Interviewer: The target is a CENP-V/GFA domain-containing protein: MDFSGRCACGAIRYTIAAAPIRGFQCQCSDCQRDTGSGHSSVFVFARNAVSVTGEVREIARTADSGAVKRKGFCPNCGSPIYNQPDEKPDYIGIYVGTLDDASTFKPSVVLFCSRGYDWDRLDPDIRKLPKWYSGPE

The starting binder is a nanobody: EVQLVESGGGLVQPGGSLTLSCAASGSTSIIGAMAWYRQAPGKKRELVAGIFLNGITYYMDSVKGRFTISRDNAKNSVYLQMNSLRAEDTAVYYCAAQDKLRLSTHYWGQGTLVTVSS

Backbone model:
Amino acid sequence: MDFSGRCACGAIRYTIAAAPIRGFQCQCSDCQRDTGSGHSSVFVFARNAVSVTGEVREIARTADSGAVKRKGFCPNCGSPIYNQPDEKPDYIGIYVGTLDDASTFKPSVVLFCSRGYDWDRLDPDIRKLPKWYSGPE
Amino acid sequence: EVQLVESGGGLVQPGGSLTLSCAASGSTSIIGAMAWYRQAPGKKRELVAGIFLNGITYYMDSVKGRFTISRDNAKNSVYLQMNSLRAEDTAVYYCAAQDKLRLSTHYWGQGTLVTVSS
């Protein structure tokens, strides 16, 4: 299964030559601010399956755990593209709103559901965790 | 540690053609996508065309149908065939290679001047 995507203006584009390892949604405050929404929606891929063109810009952020995460975005239009934790260099999270076709996205879990707002109504059948789980990212 | 060298620029009349070439050397195993950018005087550098390792290409709207990007992975080279050139295509053209291990890291050539003038 192959994926492709881009930022809003098209200056950043990517291809992915693998199936996603997993998909999740996250309602933590950082994800809300990073997306301007009530949550993020993320596919996780093997890093070596992702190819990116264009002058993507990164900002490093330190998570509560002390791990550094790199957020890649388009400096021309601002679209967030990916999030990559330095301690997990073999993995990369792709914001699914940048996919050319996100129709196969079916998140297995909603993380930090205790921080979600009532107006941000997510699928009630998806597993909800109050905080982060102990997996990758 | 990746070096890029462009060639093929020059003076051409409107409607004419040029082929730009870019050869990579050094640590070429880390090269992912490659692209051509251009910068006209007084303007920001803009993406012209790009090509992924797997051969998928993309183009800016203003050059689509007139320019063709291609790559030869065995020679670590990328090419830009420019047809139906217009005065607004006048710019310094830069070859760029994206580091596939560090997605925000890019390697740049020195540029080659293309002048389209009647």
């Amino acid at each position: 299964m192959d994926f492709s995507g881009r930022c809003a203006c098209g200056a950043i584009r990517y291809t992915i030559a693998a199936a996603p390892i997993r998909g999740f949604q996250c309602q933590c405050s950082d994800c809300q601010r990073d997306t301007g929404s009530g949550h993020s929606s993320v596919f996780v891929f093997a890093r070596n399956a992702v190819s990116v063109t264009g002058e993507v810009r990164e900002i490093a952020r330190t998570a509560d755990s002390g791990a550094v995460k790199r957020k890649g975005f388009c400096p021309n239009c601002g679209s967030p593209i990916y999030n990559q934790p330095d301690e997990k260099p073999d993995y990369i999270g792709i914001y699914v709103g940048t996919l050319d076709d996100a129709s196969t996205f079916k998140p297995s879990v909603v993380l930090f559901c205790s921080r979600g707002y009532d107006w941000d109504r997510l699928d009630p059948d998806i597993r909800k965790l109050p905080k982060w789980y102990s997996g990758p990212e | 540690e990746v070096q890029l060298v462009e060639s093929g620029g020059g003076l051409v009349q409107p409607g004419g053609s040029l082929t730009l070439s870019c050869a990579a050397s050094g640590s070429t195993s880390i090269i992912g996508a490659m692209a051509w950018y251009r910068q006209a005087p007084g303007k920001k550098r803009e993406l012209v065309a790009g090509i992924f390792l797997n051969g998928i290409t993309y183009y800016m709207d203003s050059v689509k149908g007139r320019f063709t990007i291609s790559r030869d992975n065995a020679k670590n080279s990328v090419y830009l065939q420019m047809n139906s050139l217009r005065a607004e295509d006048t710019a310094v053209y830069y070859c760029a290679a994206q580091d596939k291990l560090r997605l925000s890291t890019h390697y740049w050539g020195q540029g080659t001047l293309v002048t389209v003038s009647s």

Where do they meet?

Designer: Mainly along target residues S51 to V56, a strand running into a loop, with R13 to T15, R47, E58 and Y82 nearby. The nanobody uses mostly CDR2, CDR3 and framework residues. Numbering is sequential along each chain, without an antibody scheme. These structures and binding effects, however plausible, are computed rather than measured.

Interviewer: Binder Q98, in CDR3, rests against target V52 and T53 and hydrogen-bonds to the backbone of T53 and G54. How would Q98N change engagement with the target?

Designer: It strengthens predicted engagement, so this becomes the parent sequence for the next round. N98 keeps the T53 contact and G54 bond, while binder L101 and H106 gain hydrogen bonds to target R47 and V56, respectively. The shorter amide may let CDR3 settle better.

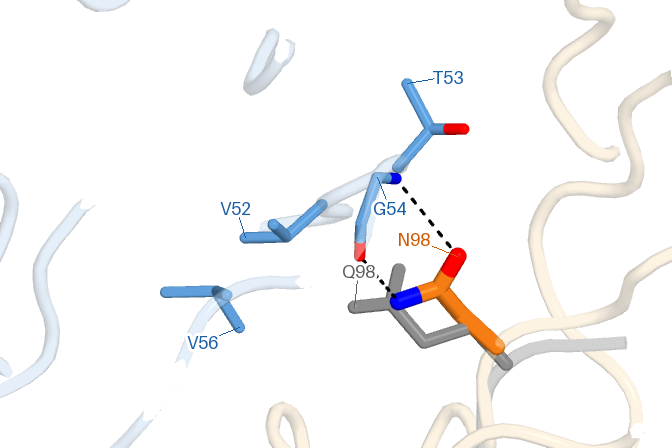
Q98N beside target V52 to V56, with the old side chain gray, the new one orange and target residues blue. Only one of the repeated predictions is pictured each time, with dashes for its possible hydrogen bonds; the text counts only contacts that most of the models share.

Interviewer: Binder Y58 touches target R13 and hydrogen-bonds to T53, while binder H106 touches E55 and V56 and bonds to the G54 and V56 backbone. Is Y58N with H106I a gain-of-affinity pair?

Designer: Yes, predicted affinity improves, and both are kept. N58 touches target R13 and I106 touches E55, without those hydrogen bonds. Binder Y37 now bonds to the target's G54 backbone and meets E55, and binder L47 reaches T53. The framework may sit closer, but neither substitution can take the credit alone.

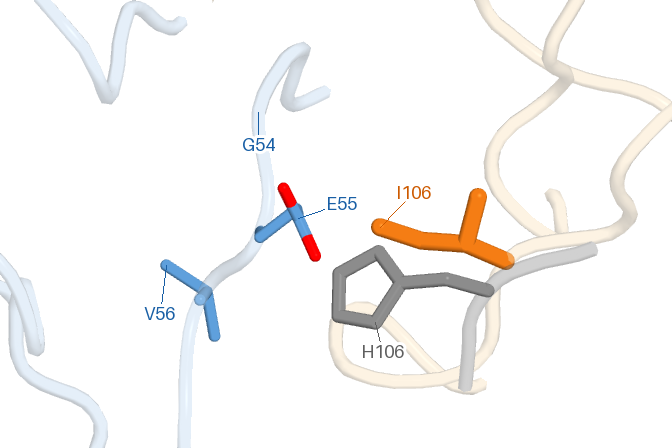
H106I beside target G54, E55 and V56.

Interviewer: Binder L103, in CDR3, lies against target R47, V52 and Y82. What does L103V do to the strength of the complex?

Designer: It weakens the modelled complex, so leucine stays. Valine keeps target V52 and Y82 but loses R47, and is probably too short to fill this largely hydrophobic patch.

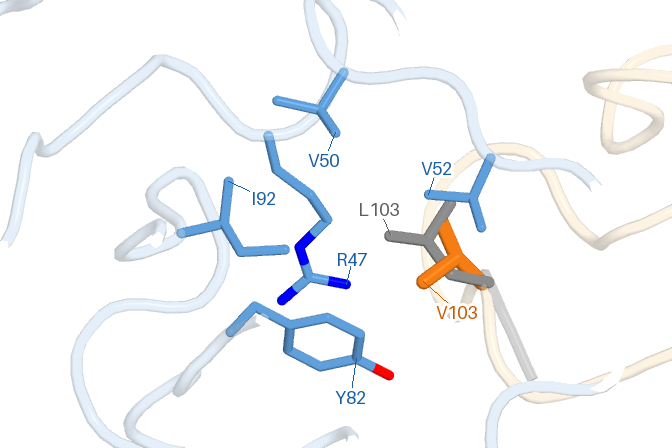
L103V among target R47, V52 and Y82.

Interviewer: Binder F52, in CDR2, spans target R13 to T15 and S51 to T53. Is F52Y expected to enhance or reduce affinity?

Designer: It is expected to do neither, and the parent sequence stands. Tyrosine keeps most of the packing and hydrogen-bonds to the backbone of target R13 and Y14. Those bonds may only repay the cost of taking the hydroxyl out of water.

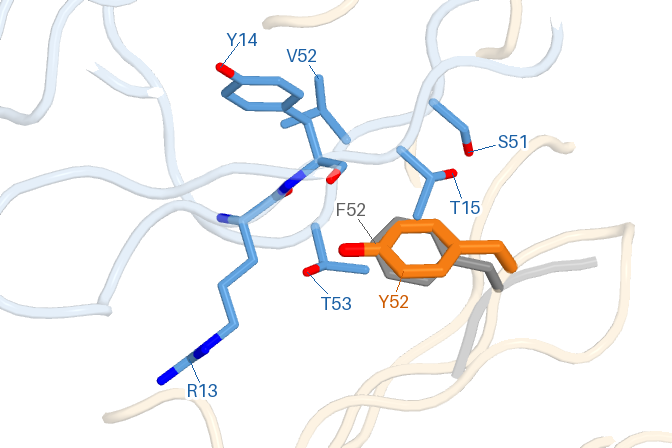
F52Y against target R13 to T15 and S51 to T53.

Interviewer: If F52K replaced that ring across the target strands, what would you anticipate?

Designer: A large decline in predicted binding. No reliable binding arrangement emerges, so there are no contacts to interpret. A flexible, charged chain is presumably a poor substitute for a flat, nonpolar ring.

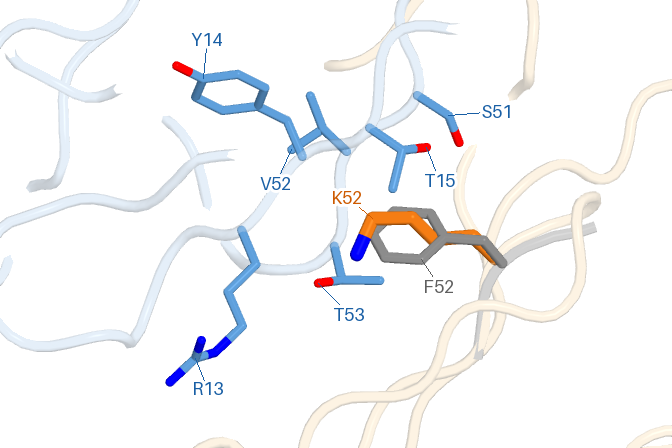
F52K laid onto the earlier design's pose, beside target R13 to T15 and S51 to T53.

Interviewer: What is the net effect of enlarging the same ring with F52W?

Designer: A net loss in predicted binding. Tryptophan bonds to the backbone of target S51 but loses V52, and binder L47 comes off target T53. The extra bulk may hold neighbouring surfaces apart.

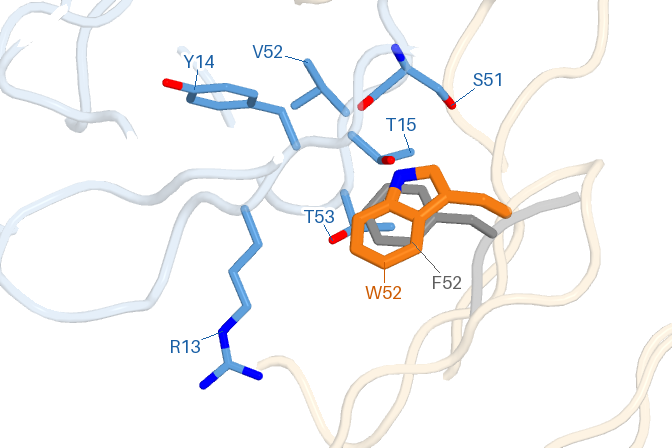
F52W beside target R13 to T15 and S51 to T53.

Interviewer: Binder I106, in CDR3, leans on target E55. How would I106Y change engagement?

Designer: It greatly weakens predicted engagement. Tyrosine hydrogen-bonds to the backbone of target G54 and V56, but binder N98 loses its G54 bond, and binder L47 and L103 lose target T53 and R47, respectively. The ring seems to make its own contacts at the expense of others.

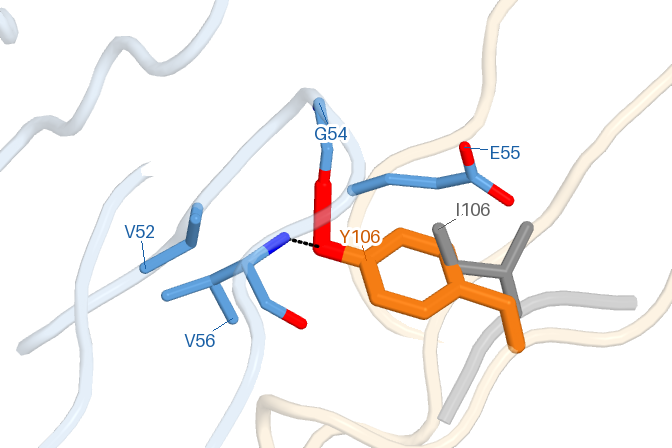
I106Y near target V52, G54, E55 and V56.

Interviewer: Binder N98 now touches target V52 and bonds to the G54 backbone. Is N98M a gain-of-affinity substitution?

Designer: No, computed affinity falls sharply. Methionine touches target T53, but the G54 bond goes, as does binder L47's contact with T53. This suggests that the target backbone here needs a compact polar partner.

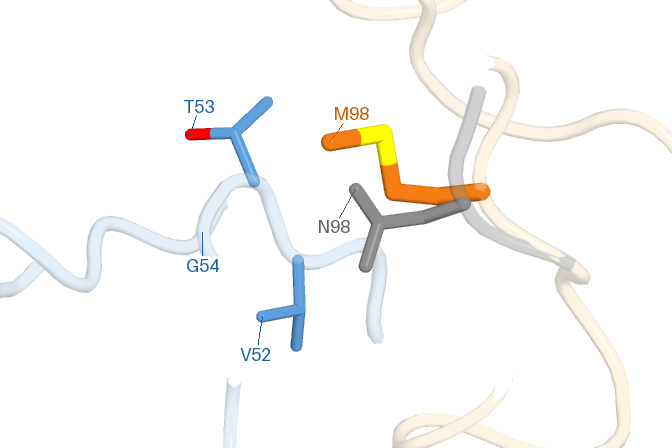
N98M beside target V52, T53 and G54.

Interviewer: Binder G50, in CDR2, only grazes target T53, and binder I106 rests on E55. What do G50Q and I106R together do to the complex?

Designer: They weaken it severely in the prediction, leaving no trustworthy pose. Glutamine may lack room, or arginine may fit badly despite the nearby acidic target E55. Their effects cannot be separated.

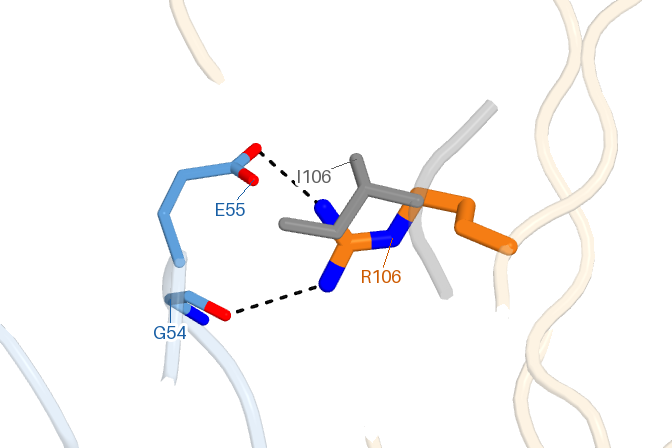
I106R with target G54 and E55.

Interviewer: Back at binder F52, lying across the target strands around Y14 and V52, is F52I expected to enhance or reduce affinity?

Designer: It is expected to reduce it greatly, and the binder cannot be placed with confidence. Being hydrophobic is apparently not enough, perhaps because a branched chain lacks the ring's broad face.

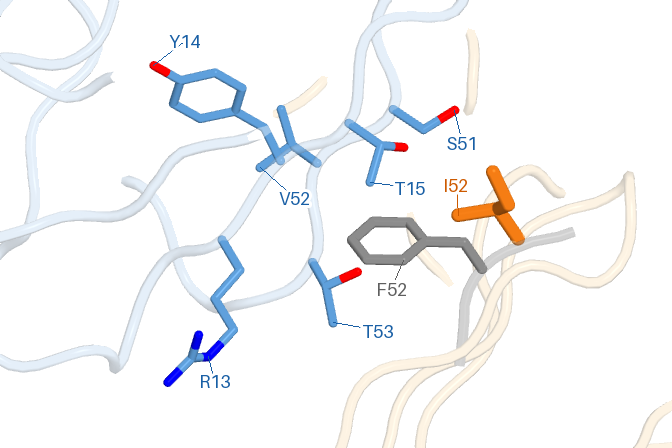
F52I with target R13 to T15 and S51 to T53.

Interviewer: What would you anticipate from F52N, putting a small amide on that same surface?

Designer: A decline in modelled binding. Asparagine hydrogen-bonds to target T15, which probably cannot make up for losing the ring's packing.

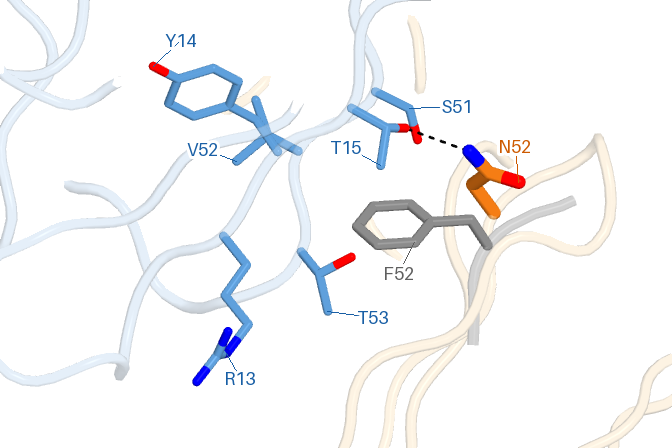
F52N near target R13 to T15 and S51 to T53.

Interviewer: Binder S104, in CDR3, sits against target V56 and E58. What is the net effect of S104G on the parent sequence?

Designer: A predicted net loss. Glycine hardly reaches those residues. Binder N98 regains target T53, but binder L47 loses it and Y37 loses its bond to target G54. Less packing and a more flexible loop could both contribute.

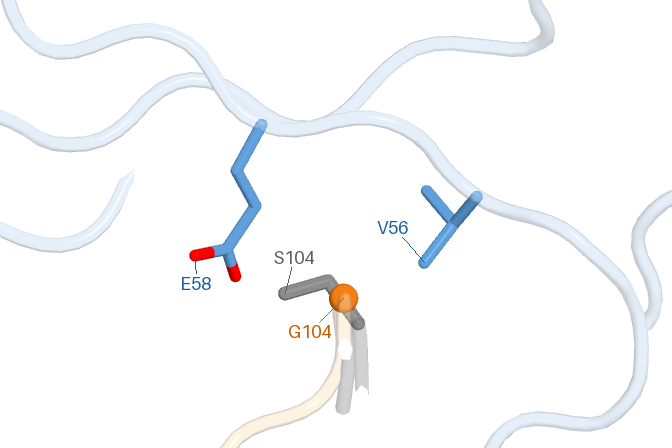
S104G beside target V56 and E58.

Interviewer: Binder M34, in CDR1, makes only glancing contact with target T53. How would M34Y change engagement?

Designer: It strengthens predicted engagement and joins the parent sequence. Tyrosine also scarcely meets target T53, and binder L103 loses target R47, so the contacts don't explain the gain. This position usually points into a nanobody's core, so an indirect effect on the loops is possible.

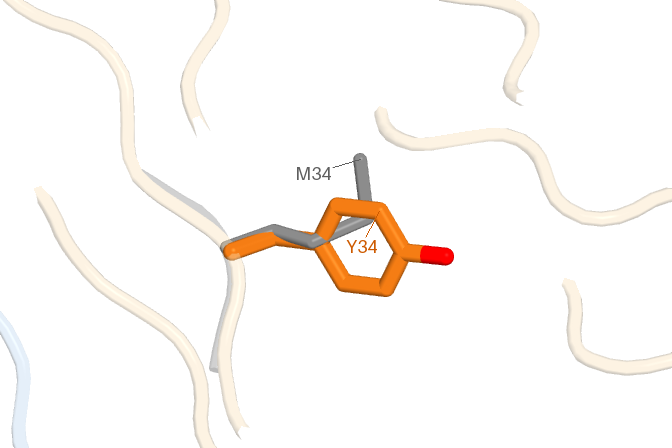
M34Y, with no target residue close enough to be drawn.

Interviewer: In this parent sequence, binder F52 covers target Y14, T15 and S51 to T53. Is F52Q a gain-of-affinity substitution?

Designer: No, it greatly reduces predicted affinity. Glutamine touches target T15 and hydrogen-bonds to S51, but gives up the rest. Binder A33 gains contact with target T53, while binder N58 loses a T53 hydrogen bond present in the parent sequence. Again, a polar bond seems a poor trade for broad packing.

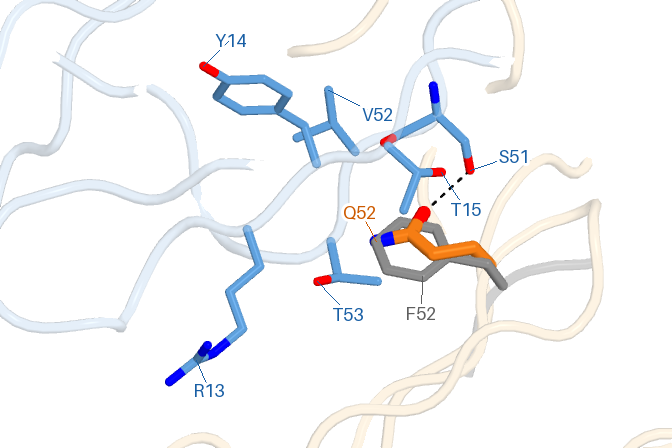
F52Q beside target R13 to T15 and S51 to T53.

Interviewer: And what does F52T, on those same strands, do to the strength of the complex?

Designer: It weakens the modelled complex markedly. Threonine reaches only target T15 and S51. Binder A33 again meets target T53, but binder Y37 and N58 lose their bonds to G54 and T53. The ring may help position its neighbours too.

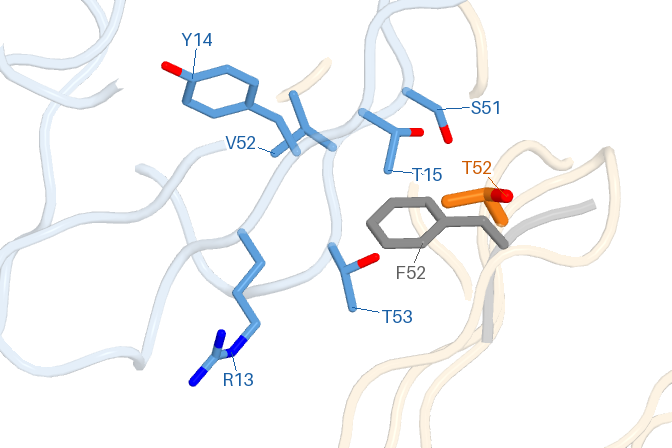
F52T near target R13 to T15 and S51 to T53.

Interviewer: Binder N98 still touches target V52 and bonds to the G54 backbone. Is N98T expected to enhance or reduce affinity?

Designer: It is expected to reduce it. Threonine bonds to the backbone of target V52 instead, and binder L101 loses a contact with target N48. Since glutamine and methionine also fare worse than asparagine, both length and hydrogen-bond geometry probably matter.

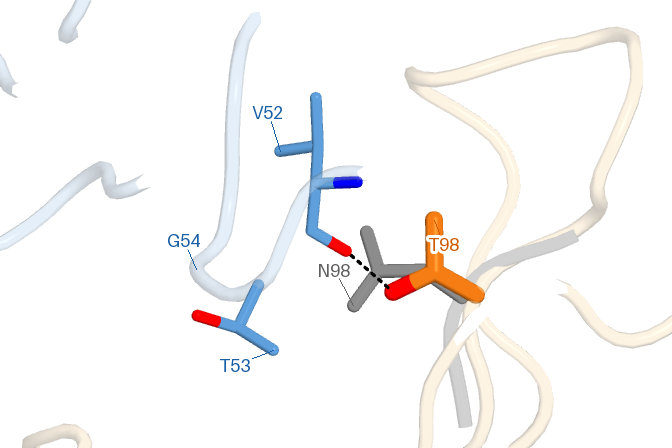
N98T beside target V52, T53 and G54.

Interviewer: Binder L103 now rests on target V52 and Y82. What would you anticipate from L103I?

Designer: A decline in predicted binding, so leucine stays. Isoleucine keeps those contacts and adds target R47, so the contacts don't account for it. Like valine, it branches next to the backbone, which may suit this loop less well.

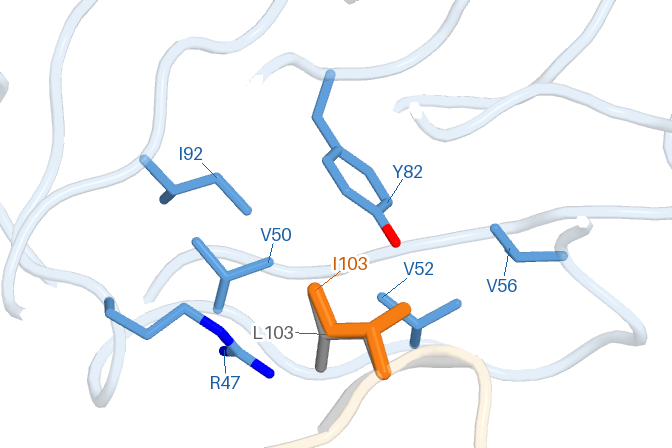
L103I among target R47, V52 and Y82.

Interviewer: Which design comes out best overall?

Designer: The one carrying M34Y, Y58N, Q98N and H106I, with a confidently modelled interface and far better predicted binding than the start: EVQLVESGGGLVQPGGSLTLSCAASGSTSIIGAYAWYRQAPGKKRELVAGIFLNGITNYMDSVKGRFTISRDNAKNSVYLQMNSLRAEDTAVYYCAANDKLRLSTIYWGQGTLVTVSS

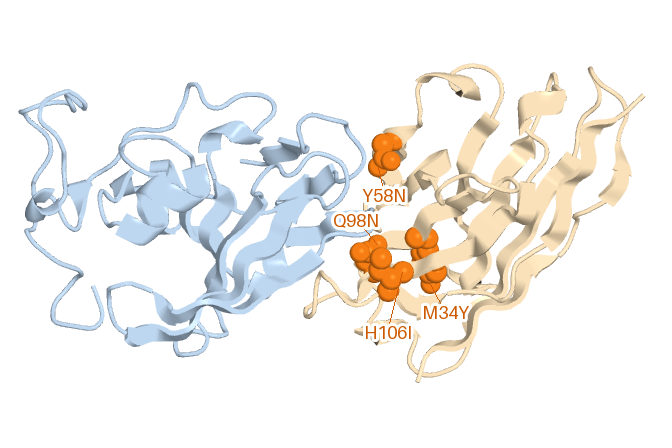
The whole final complex, with the target pale blue, the binder pale orange and side chains that differ from the start as orange spheres.

Interviewer: What does this target want from a binder?

Designer: The predictions favor a single aromatic ring, phenylalanine or tyrosine, at binder position 52, lying across target Y14, T15 and S51 to T53. In CDR3 they favor asparagine at 98 for the target's G54 backbone, leucine at 103 against V52 and Y82, and serine over glycine at 104 beside V56 and E58. Binder N58 and I106 are favored as a pair, and Y34 helps for reasons that remain unclear.

Around these, binder Y37 hydrogen-bonds to target G54, binder L47 meets T53, and the binder's L101 backbone bonds to target R47. Target E55 forms a salt bridge with binder R45 and lies against W108. No round tests those supporting positions.

The predictions argue against non-aromatic or oversized residues at binder 52, methionine or threonine at 98, beta-branched residues at 103, tyrosine at 106, and G50Q combined with I106R. An added hydrogen bond seems to be worth little here when it costs the surrounding fit.